# A nanobody against Arabidopsis glycosyltransferase family protein 64 C3

The target was glycosyltransferase family protein 64 C3 from Arabidopsis thaliana. Its site combined arginine-rich helices with loops bearing aromatic, acidic and basic side chains.

Target sequence: DPDPCDATNQREFQKLRSDQITVLINGYSEYRIPLLQTIVASYSSSSIVSSILVLWGNPSTPDQLLDQLYQNLTQYSPGSASISLIQQSSSSLNARFLPRSSVDTRAVLICDDDVEIDQRSLEFAFSVWKSNPDRLVGTFVRSHGFDLQGKEWIYTVHPDKYSIVLTKFMMMKQDYLFEYSCKGGVEMEEMRMIVDQMRNCEDILMNFVAADRLRAGPIMVGAERVRDWGDARNEEVEERVRDVGLSSRRVEHRKRRGNCIREFHRVMGKMPLMYSYGKVVNSVGEQGLCRKAGKLVFCDRD

Starting nanobody sequence: QVQLQESGGGLVQPGGSLRLSCAASGFTFSDYWMSWVRQAPGEGREWVSSISGSGGSTYYADSVKGRFTIARDNVKNTLYLLMDSLKSDDTAVYYCARELYYDSEGEGYFDYWGQGTQVTVSS

In silico complex, binder last:
Amino acid sequence: DPDPCDATNQREFQKLRSDQITVLINGYSEYRIPLLQTIVASYSSSSIVSSILVLWGNPSTPDQLLDQLYQNLTQYSPGSASISLIQQSSSSLNARFLPRSSVDTRAVLICDDDVEIDQRSLEFAFSVWKSNPDRLVGTFVRSHGFDLQGKEWIYTVHPDKYSIVLTKFMMMKQDYLFEYSCKGGVEMEEMRMIVDQMRNCEDILMNFVAADRLRAGPIMVGAERVRDWGDARNEEVEERVRDVGLSSRRVEHRKRRGNCIREFHRVMGKMPLMYSYGKVVNSVGEQGLCRKAGKLVFCDRD
Amino acid sequence: QVQLQESGGGLVQPGGSLRLSCAASGFTFSDYWMSWVRQAPGEGREWVSSISGSGGSTYYADSVKGRFTIARDNVKNTLYLLMDSLKSDDTAVYYCARELYYDSEGEGYFDYWGQGTQVTVSS
């Protein structure tokens, strides 16, 4: 197949569509296919979505199941957005950021298969991105930090600042696909290898790429309704059965992602991540947000 | 097909030691993080330890840190758990699990599990 890094695949920004976005959504778990179908249908209903590329990362999925998935995706998705199902050639998390010649929009939305967002909030995020096209724009954020006791970089959550947008919902300039996958020479090759070794942290690496290029942090945007089906803390049903030793695993995963930050810092020889301090909200749709069970929800909800 | 088979469990006195093994087949073992998870009677599953595909990174639950050592032999496709200074609280069925890599919250799923091996610590 074509070399995704062939220079002829990188179109000039000004020649790309400015009025719509391309959605790149990962899928892996056959268990999540019904939710994935719902999420794709939701995105396809928006007039700002030109195309949706479902990137299927599980190499063990039978061809017959993938054929059925594609049929369902196209059958149950309203609107004019084109829908593609792409079986990835490998299970590498880096593959979600490969440039693709079919992407003809200035903006791409990177998202996971377990997060729903309403159409107004999607359109708002796009409006914010259009005013800030070099920034990563998203609804889920985290931070790097420096642990003075351990004298090391860590992955954390700060109450009043952030530096990392998660791939749960990450809108960005299409150029960053080429920056991540095709450029940066030996340093980027090593960092992409770290992602493969960790089976984690591609989102953090993209934040490093963007921050290094731009010398600015990302932008957090608010959403009116967000459902994060992958976050057990947000369940009104106790789903600790799905997670083994919930609190211990969360600490262990934070340490693993901290290790990624330390490794990326080592390879680059610098810390490009920069803090952002503000959240952009659509004031028409926002009534104030409270933290409940680790999530931001409207304050009038228990 | 993916198969994981634990062995090495048994009865041991408090303060004793035990080594668990997990034979893996049906996949490229070195490509995957592997974990030990235990379940005491009447309780939920508790994550114990994880090791990277290469063996270069290891992580432990606070309850076992300093007493347990996770290791792997990528030539023999075998995962190990060396347990020292065993306590009655360590009594559980111990499972070998292959980690599914994807979750932006950092929560790991285990897509394949062994049958488990019983460890009993009693005087």

Residues are numbered sequentially along each chain, not by an antibody scheme, and all mutations were in the binder. Every structure and effect described here came from computational prediction, not measurement. Each candidate was built on and compared with the incumbent, the best design up to that point.

## CDR2 and the charged helix

The first candidate, Ser50Lys + Tyr109Gln, gave a large predicted loss. In CDR2, Ser50 had hydrogen-bonded to target Arg256; lysine formed a salt bridge with target Glu252 but brought positive charge close to that arginine. In CDR3, Gln109 gave up the tyrosine's packing and hydrogen bond with target Arg32. Either change could have been responsible.

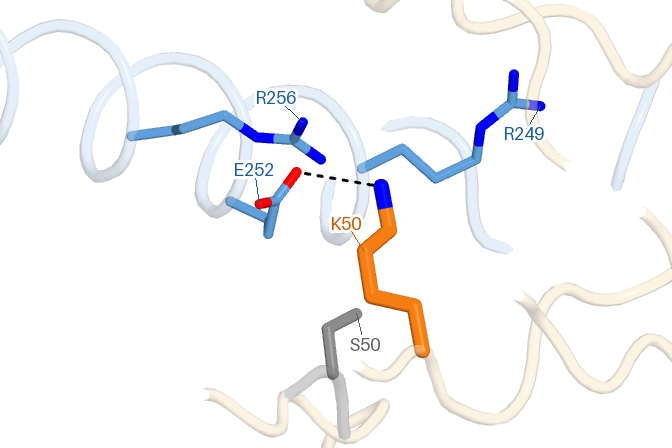
Ser50Lys, with the old side chain in gray, the new one in orange, and target Arg249, Glu252 and Arg256 in blue. In every panel, a dashed line is a polar contact in that particular model; the description keeps to bonds found in a majority of the models.

With Ser50Gly + Ser57Tyr + Glu105Ser, predicted binding was slightly reduced. Tyr57 gave CDR2 new packing against target Met198 and Asn259. However, Gly50 lost the hydrogen bond to target Arg256, and Ser105 in CDR3 lost the glutamate's salt bridges to target Arg142, Lys168 and Arg233.

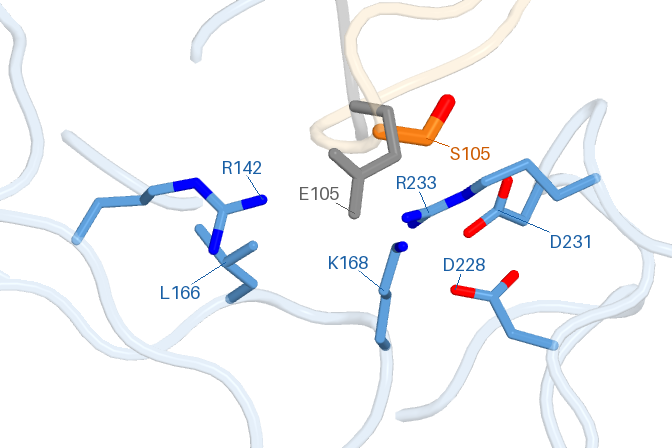
Glu105Ser among target Arg142, Lys168, Asp228, Asp231 and Arg233.

## CDR1, CDR3 and the acidic loop

Tyr32Gln + Phe110Trp left predicted binding essentially unchanged. In CDR1, position 32 exchanged packing against target Arg199 for hydrogen bonds to it and to target Tyr28. In CDR3, the larger ring stayed on target Arg249 and moved from target Val244 to Leu246 as the binder shifted. The starting design remained the incumbent.

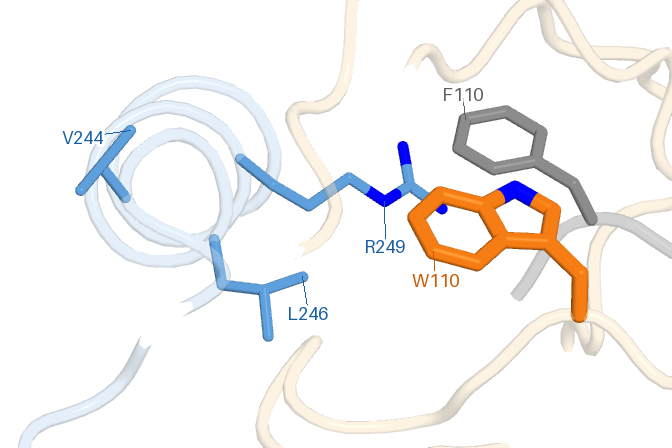
Phe110Trp beside target Val244, Leu246 and Arg249.

Asp103Arg + Glu105Ser produced a predicted gain and became the incumbent. Asp103 in CDR3 had only grazed the target, whereas arginine, in a shifted pose, formed salt bridges with the target's acidic run of Asp112, Asp113 and Asp114, despite lying near target Arg32. Ser105 traded the glutamate's mixed charged surroundings for a hydrogen bond to target Asp112. Better charge matching is a plausible explanation, though neither mutation was tested alone.

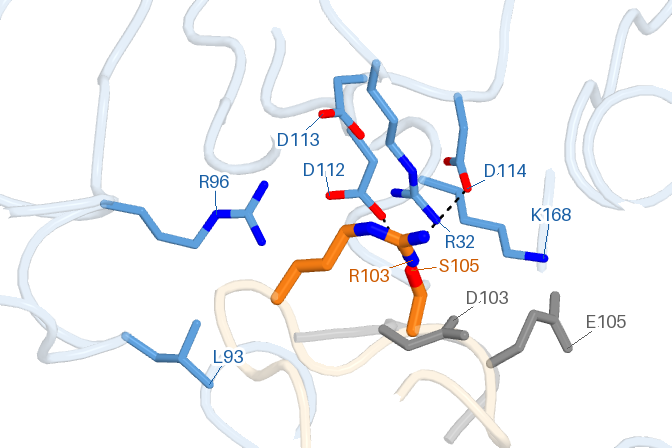
Asp103Arg and Glu105Ser with target Arg32, Asp112, Asp113, Asp114 and Lys168.

## CDR2 and the middle of CDR3

Ser50Ala + Ser57Tyr + Arg103Asp brought a slight predicted loss. Position 50 now made only marginal contact as either serine or alanine, and Tyr57 rested against target Met198. Asp103 had no stable partner, and the loss of the arginine's salt bridges may have outweighed the added packing.

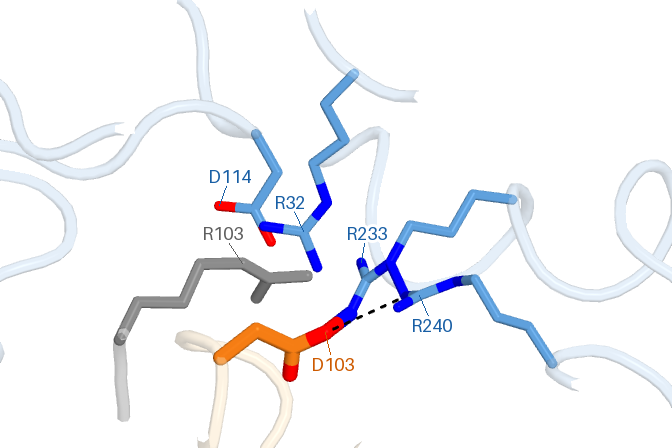
Arg103Asp near target Arg32 and Asp114, with the old binder laid onto the new pose.

Predicted binding was reduced by Ser50Asp + Ser57Glu + Arg103Asp. Asp50 formed salt bridges with target Arg249 and Arg256, and Glu57 hydrogen-bonded to target Asn259. Asp103 paired with target Arg32 but faced the like charge of target Asp114. The binder also moved, loosening the hold of its Trp33 on target Met198 and Arg199.

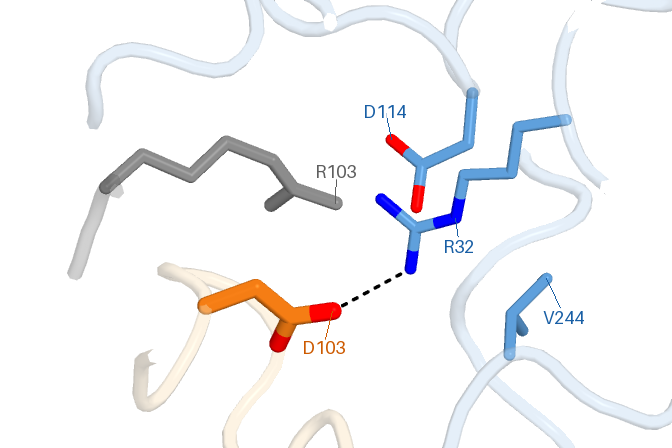
Arg103Asp with target Arg32, Asp114 and Val244, the old binder superposed on the new pose.

Ser50Glu + Ser57Tyr + Arg103Asp was expected to hurt. Glu50 also reached target Arg249 and Arg256, and Tyr57 lay against target Met198. At position 103, however, attraction to the acidic loop again gave way to a negative charge near target Asp114.

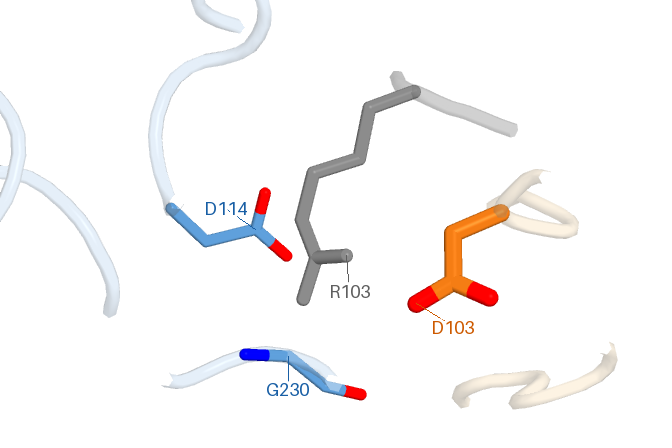
Arg103Asp near target Asp114 and Gly230, with the old binder overlaid on the new pose.

Ser50Asp + Ser57Tyr + Arg103Gln slightly improved predicted binding and was carried forward. Asp50 bridged target Arg249 and Arg256, although it lay close to target Glu252. Tyr57 packed against target Gln197 and Met198 and hydrogen-bonded to the former. Gln103 surrendered the arginine's salt bridges and only brushed target Arg249. Comparison with the preceding candidates suggests that a neutral residue here, unlike aspartate, allowed the CDR2 contacts to pay off.

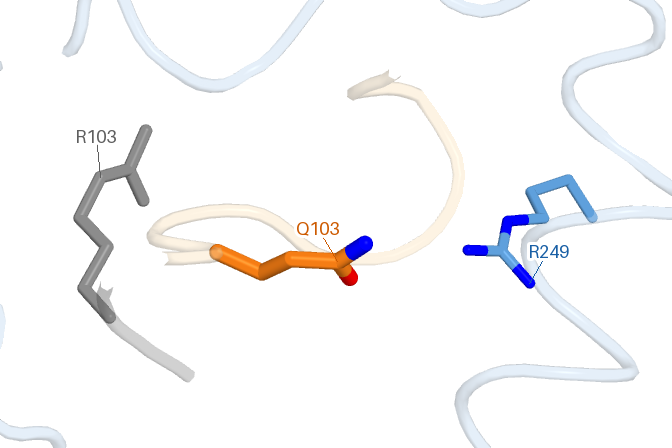
Arg103Gln beside target Arg249, with the old binder laid onto the new pose.

## Along CDR3

Gln103Asp + Gly108Ala led to a predicted loss. Asp103 again sat between an opposite charge, target Arg32, and a like one, target Asp114. Ala108, like the glycine, scarcely reached target Arg249. The pose changed, and binder Tyr59 lost its hydrogen bond to target Asn259.

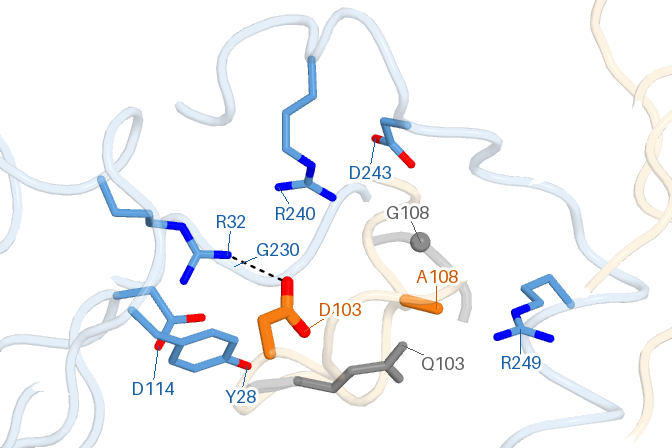
Gln103Asp and Gly108Ala with target Arg32, Asp114 and Arg249.

After Tyr101Leu + Gln103Asp, predicted binding was about the same, and the incumbent stood. Leucine preserved the tyrosine's packing against target Tyr28, Ser91 and Arg199, suggesting that a ring was not essential there. In this shifted pose Asp103 only skimmed target Arg32 and Leu93 and avoided target Asp114, which may be why it was tolerated.

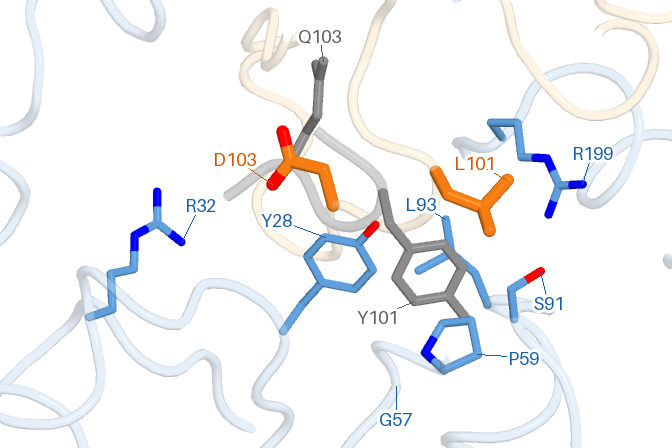
Tyr101Leu and Gln103Asp among target Tyr28, Arg32, Ser91, Leu93 and Arg199.

Gln103Asp + Gly108Pro reduced predicted binding. Proline packed against target Arg249 more closely than glycine had, while Asp103 paired with target Arg32 but lay near target Asp114. As the binder moved, its framework lost backbone hydrogen bonds to target Gly245 and Ser248. Charge repulsion or a stiffer loop could have contributed.

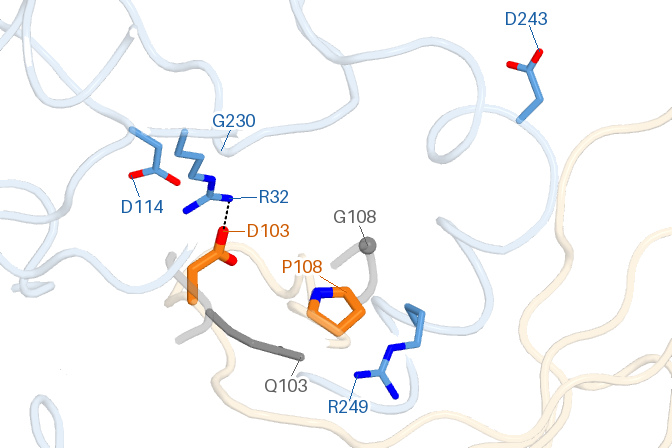
Gln103Asp and Gly108Pro near target Arg32, Asp114 and Arg249.

Tyr101Phe + Ser105Asp + Phe110Tyr was expected to help and became the incumbent. Phe101 stayed against target Tyr28 and Arg199 and met target Leu93. Where Ser105 had made little contact, aspartate formed salt bridges with target Arg142 and Arg257 and hydrogen bonds with target Tyr155 and His253. Tyr110 kept its ring on target Arg249 and added a hydrogen bond to it. Both new polar groups suited their basic surroundings, but the pose shifted and no single mutation can be credited.

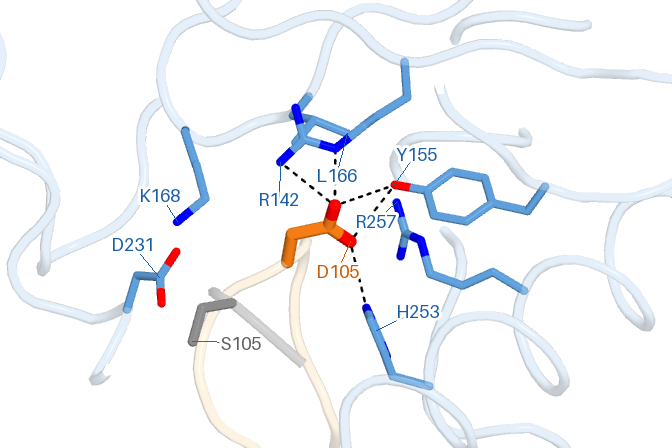
Ser105Asp among target Arg142, Tyr155, Lys168, His253 and Arg257.

Glu107Gln, on its own, gave a predicted loss. The glutamate had made only glancing contacts, including one with target Arg250, while glutamine packed against target Ala232 and Leu246 and made a backbone hydrogen bond with target Gly230. These local contacts do not explain the result, although a negative charge may have suited the basic neighborhood.

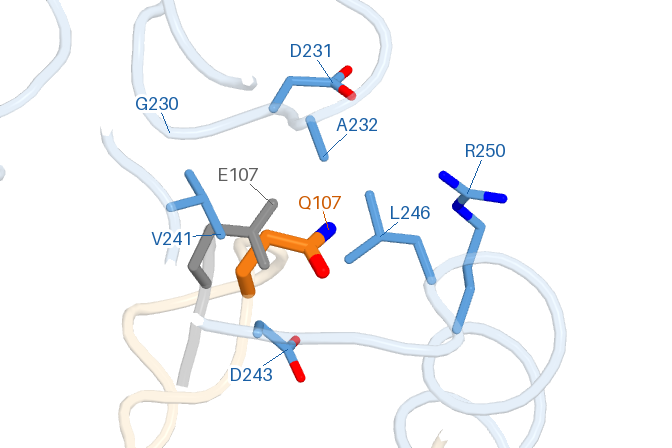
Glu107Gln beside target Gly230, Ala232, Leu246 and Arg250.

With Gln103Gly, predicted binding was reduced. In the incumbent's pose, Gln103 had come to hydrogen-bond with target Asn26, Arg96 and Asp112 and to pack against target Tyr28. Glycine kept none of these contacts, and the binder shifted. The missing side chain, perhaps with added loop flexibility, probably accounted for the loss.

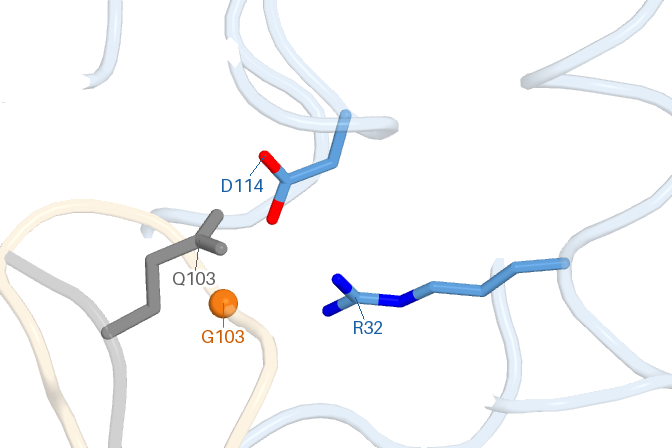
Gln103Gly near target Arg32 and Asp114, the old binder superposed on the new pose.

## The helical face and its neighboring loops

Tyr59Phe, in CDR2, yielded a slight predicted gain and was kept. The tyrosine had lain against target Glu252 and Lys255 and hydrogen-bonded to target Asn259. Without the hydroxyl, and in a shifted pose, the ring settled against target Met198, Lys255, Arg256 and Asn259. Contact with methionine and the aliphatic stems of the basic residues may have repaid the lost hydrogen bond.

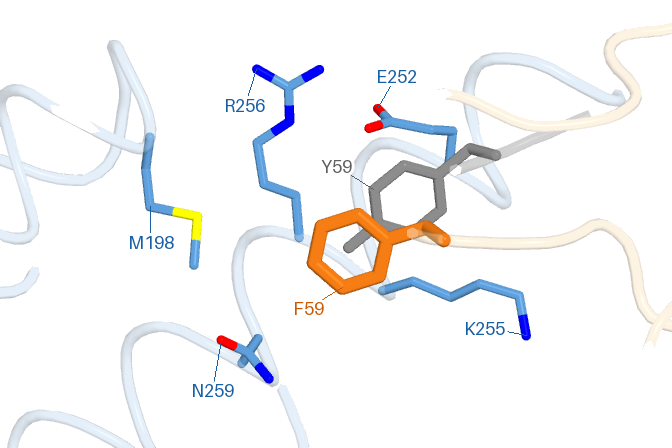
Tyr59Phe with target Met198, Glu252, Lys255, Arg256 and Asn259.

Tyr57Leu + Phe101Trp caused a large predicted loss. Leu57 still touched target Met198 but lost the tyrosine's packing against target Gln197 and its hydrogen bond to target Glu263. Trp101 left target Tyr28 and Ser91 for target Met198, Asn200 and Arg256, and binder Trp47 lost contacts with the charged helix. The bulkier ring may have displaced the binder, although its effect cannot be separated from that of the leucine.

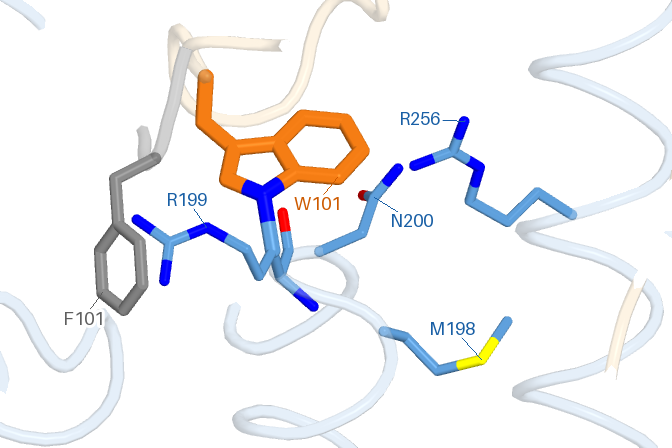
Phe101Trp near target Met198, Arg199, Asn200 and Arg256, with the old binder overlaid on the new pose.

Asp50Tyr + Ser52Gln + Gly106Thr was expected to hurt greatly. Tyr50 hydrogen-bonded to target Glu252 and Arg256 but could not keep the salt bridge to the latter. In CDR2, Gln52 remained as marginal as the serine, while Thr106 in CDR3 gained a backbone hydrogen bond to target His253. Binder Trp33 lost contacts with target Gln197 and Arg256, suggesting that the added bulk disturbed the surrounding fit.

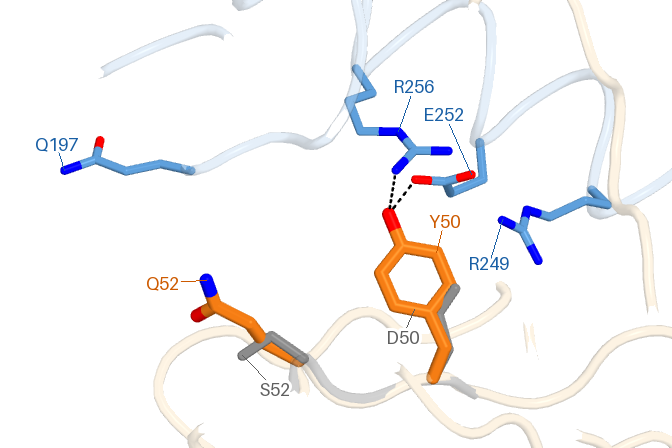
Asp50Tyr and Ser52Gln with target Gln197, Arg249, Glu252 and Arg256, the old binder laid onto the new pose.

## The interface as a whole

The best design carried Ser50Asp + Ser57Tyr + Tyr59Phe + Tyr101Phe + Asp103Gln + Glu105Asp + Phe110Tyr. Its predicted binding was greatly improved over the start, and its interface was modelled with confidence.

Final nanobody sequence: QVQLQESGGGLVQPGGSLRLSCAASGFTFSDYWMSWVRQAPGEGREWVSDISGSGGYTFYADSVKGRFTIARDNVKNTLYLLMDSLKSDDTAVYYCARELFYQSDGEGYYDYWGQGTQVTVSS

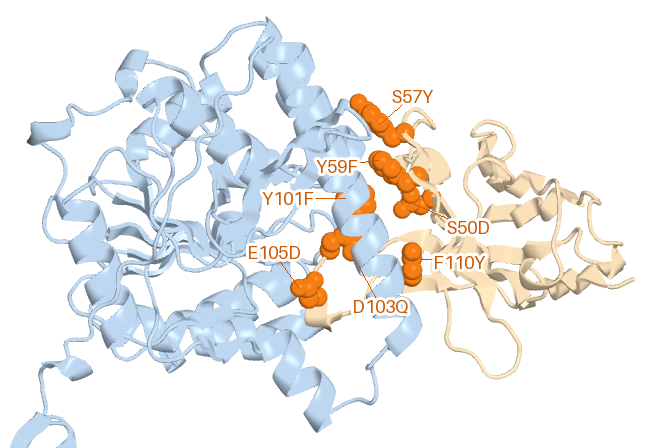
The final complex, with the target in pale blue, the binder in pale orange and side chains that differ from the start as orange spheres.

The predictions favored acidic binder residues facing the target's basic ones. In the final model, Asp50 paired with target Arg256, Glu99 with target Arg249 and Arg256, Asp62 with target Lys255, Asp105 with target Lys168, and Glu107 with target Arg32. Aromatic side chains supplied the packing: binder Trp33, Tyr57 and Phe59 around target Met198, Trp47 along the charged helix, Phe101 and Tyr102 against target Tyr28, and Tyr109 and Tyr110 against target Arg249. Glutamine was favored over glycine at binder position 103, although its contacts varied with the pose.

The predictions disfavored replacing binder Glu107 with neutral glutamine and, less certainly, placing aspartate at 103 near the target's acidic loop. Lysine or tyrosine at 50, leucine at 57, tryptophan at 101 and glutamine at 109 each accompanied a large predicted loss. They are best avoided, bearing in mind that each was tested only alongside other mutations.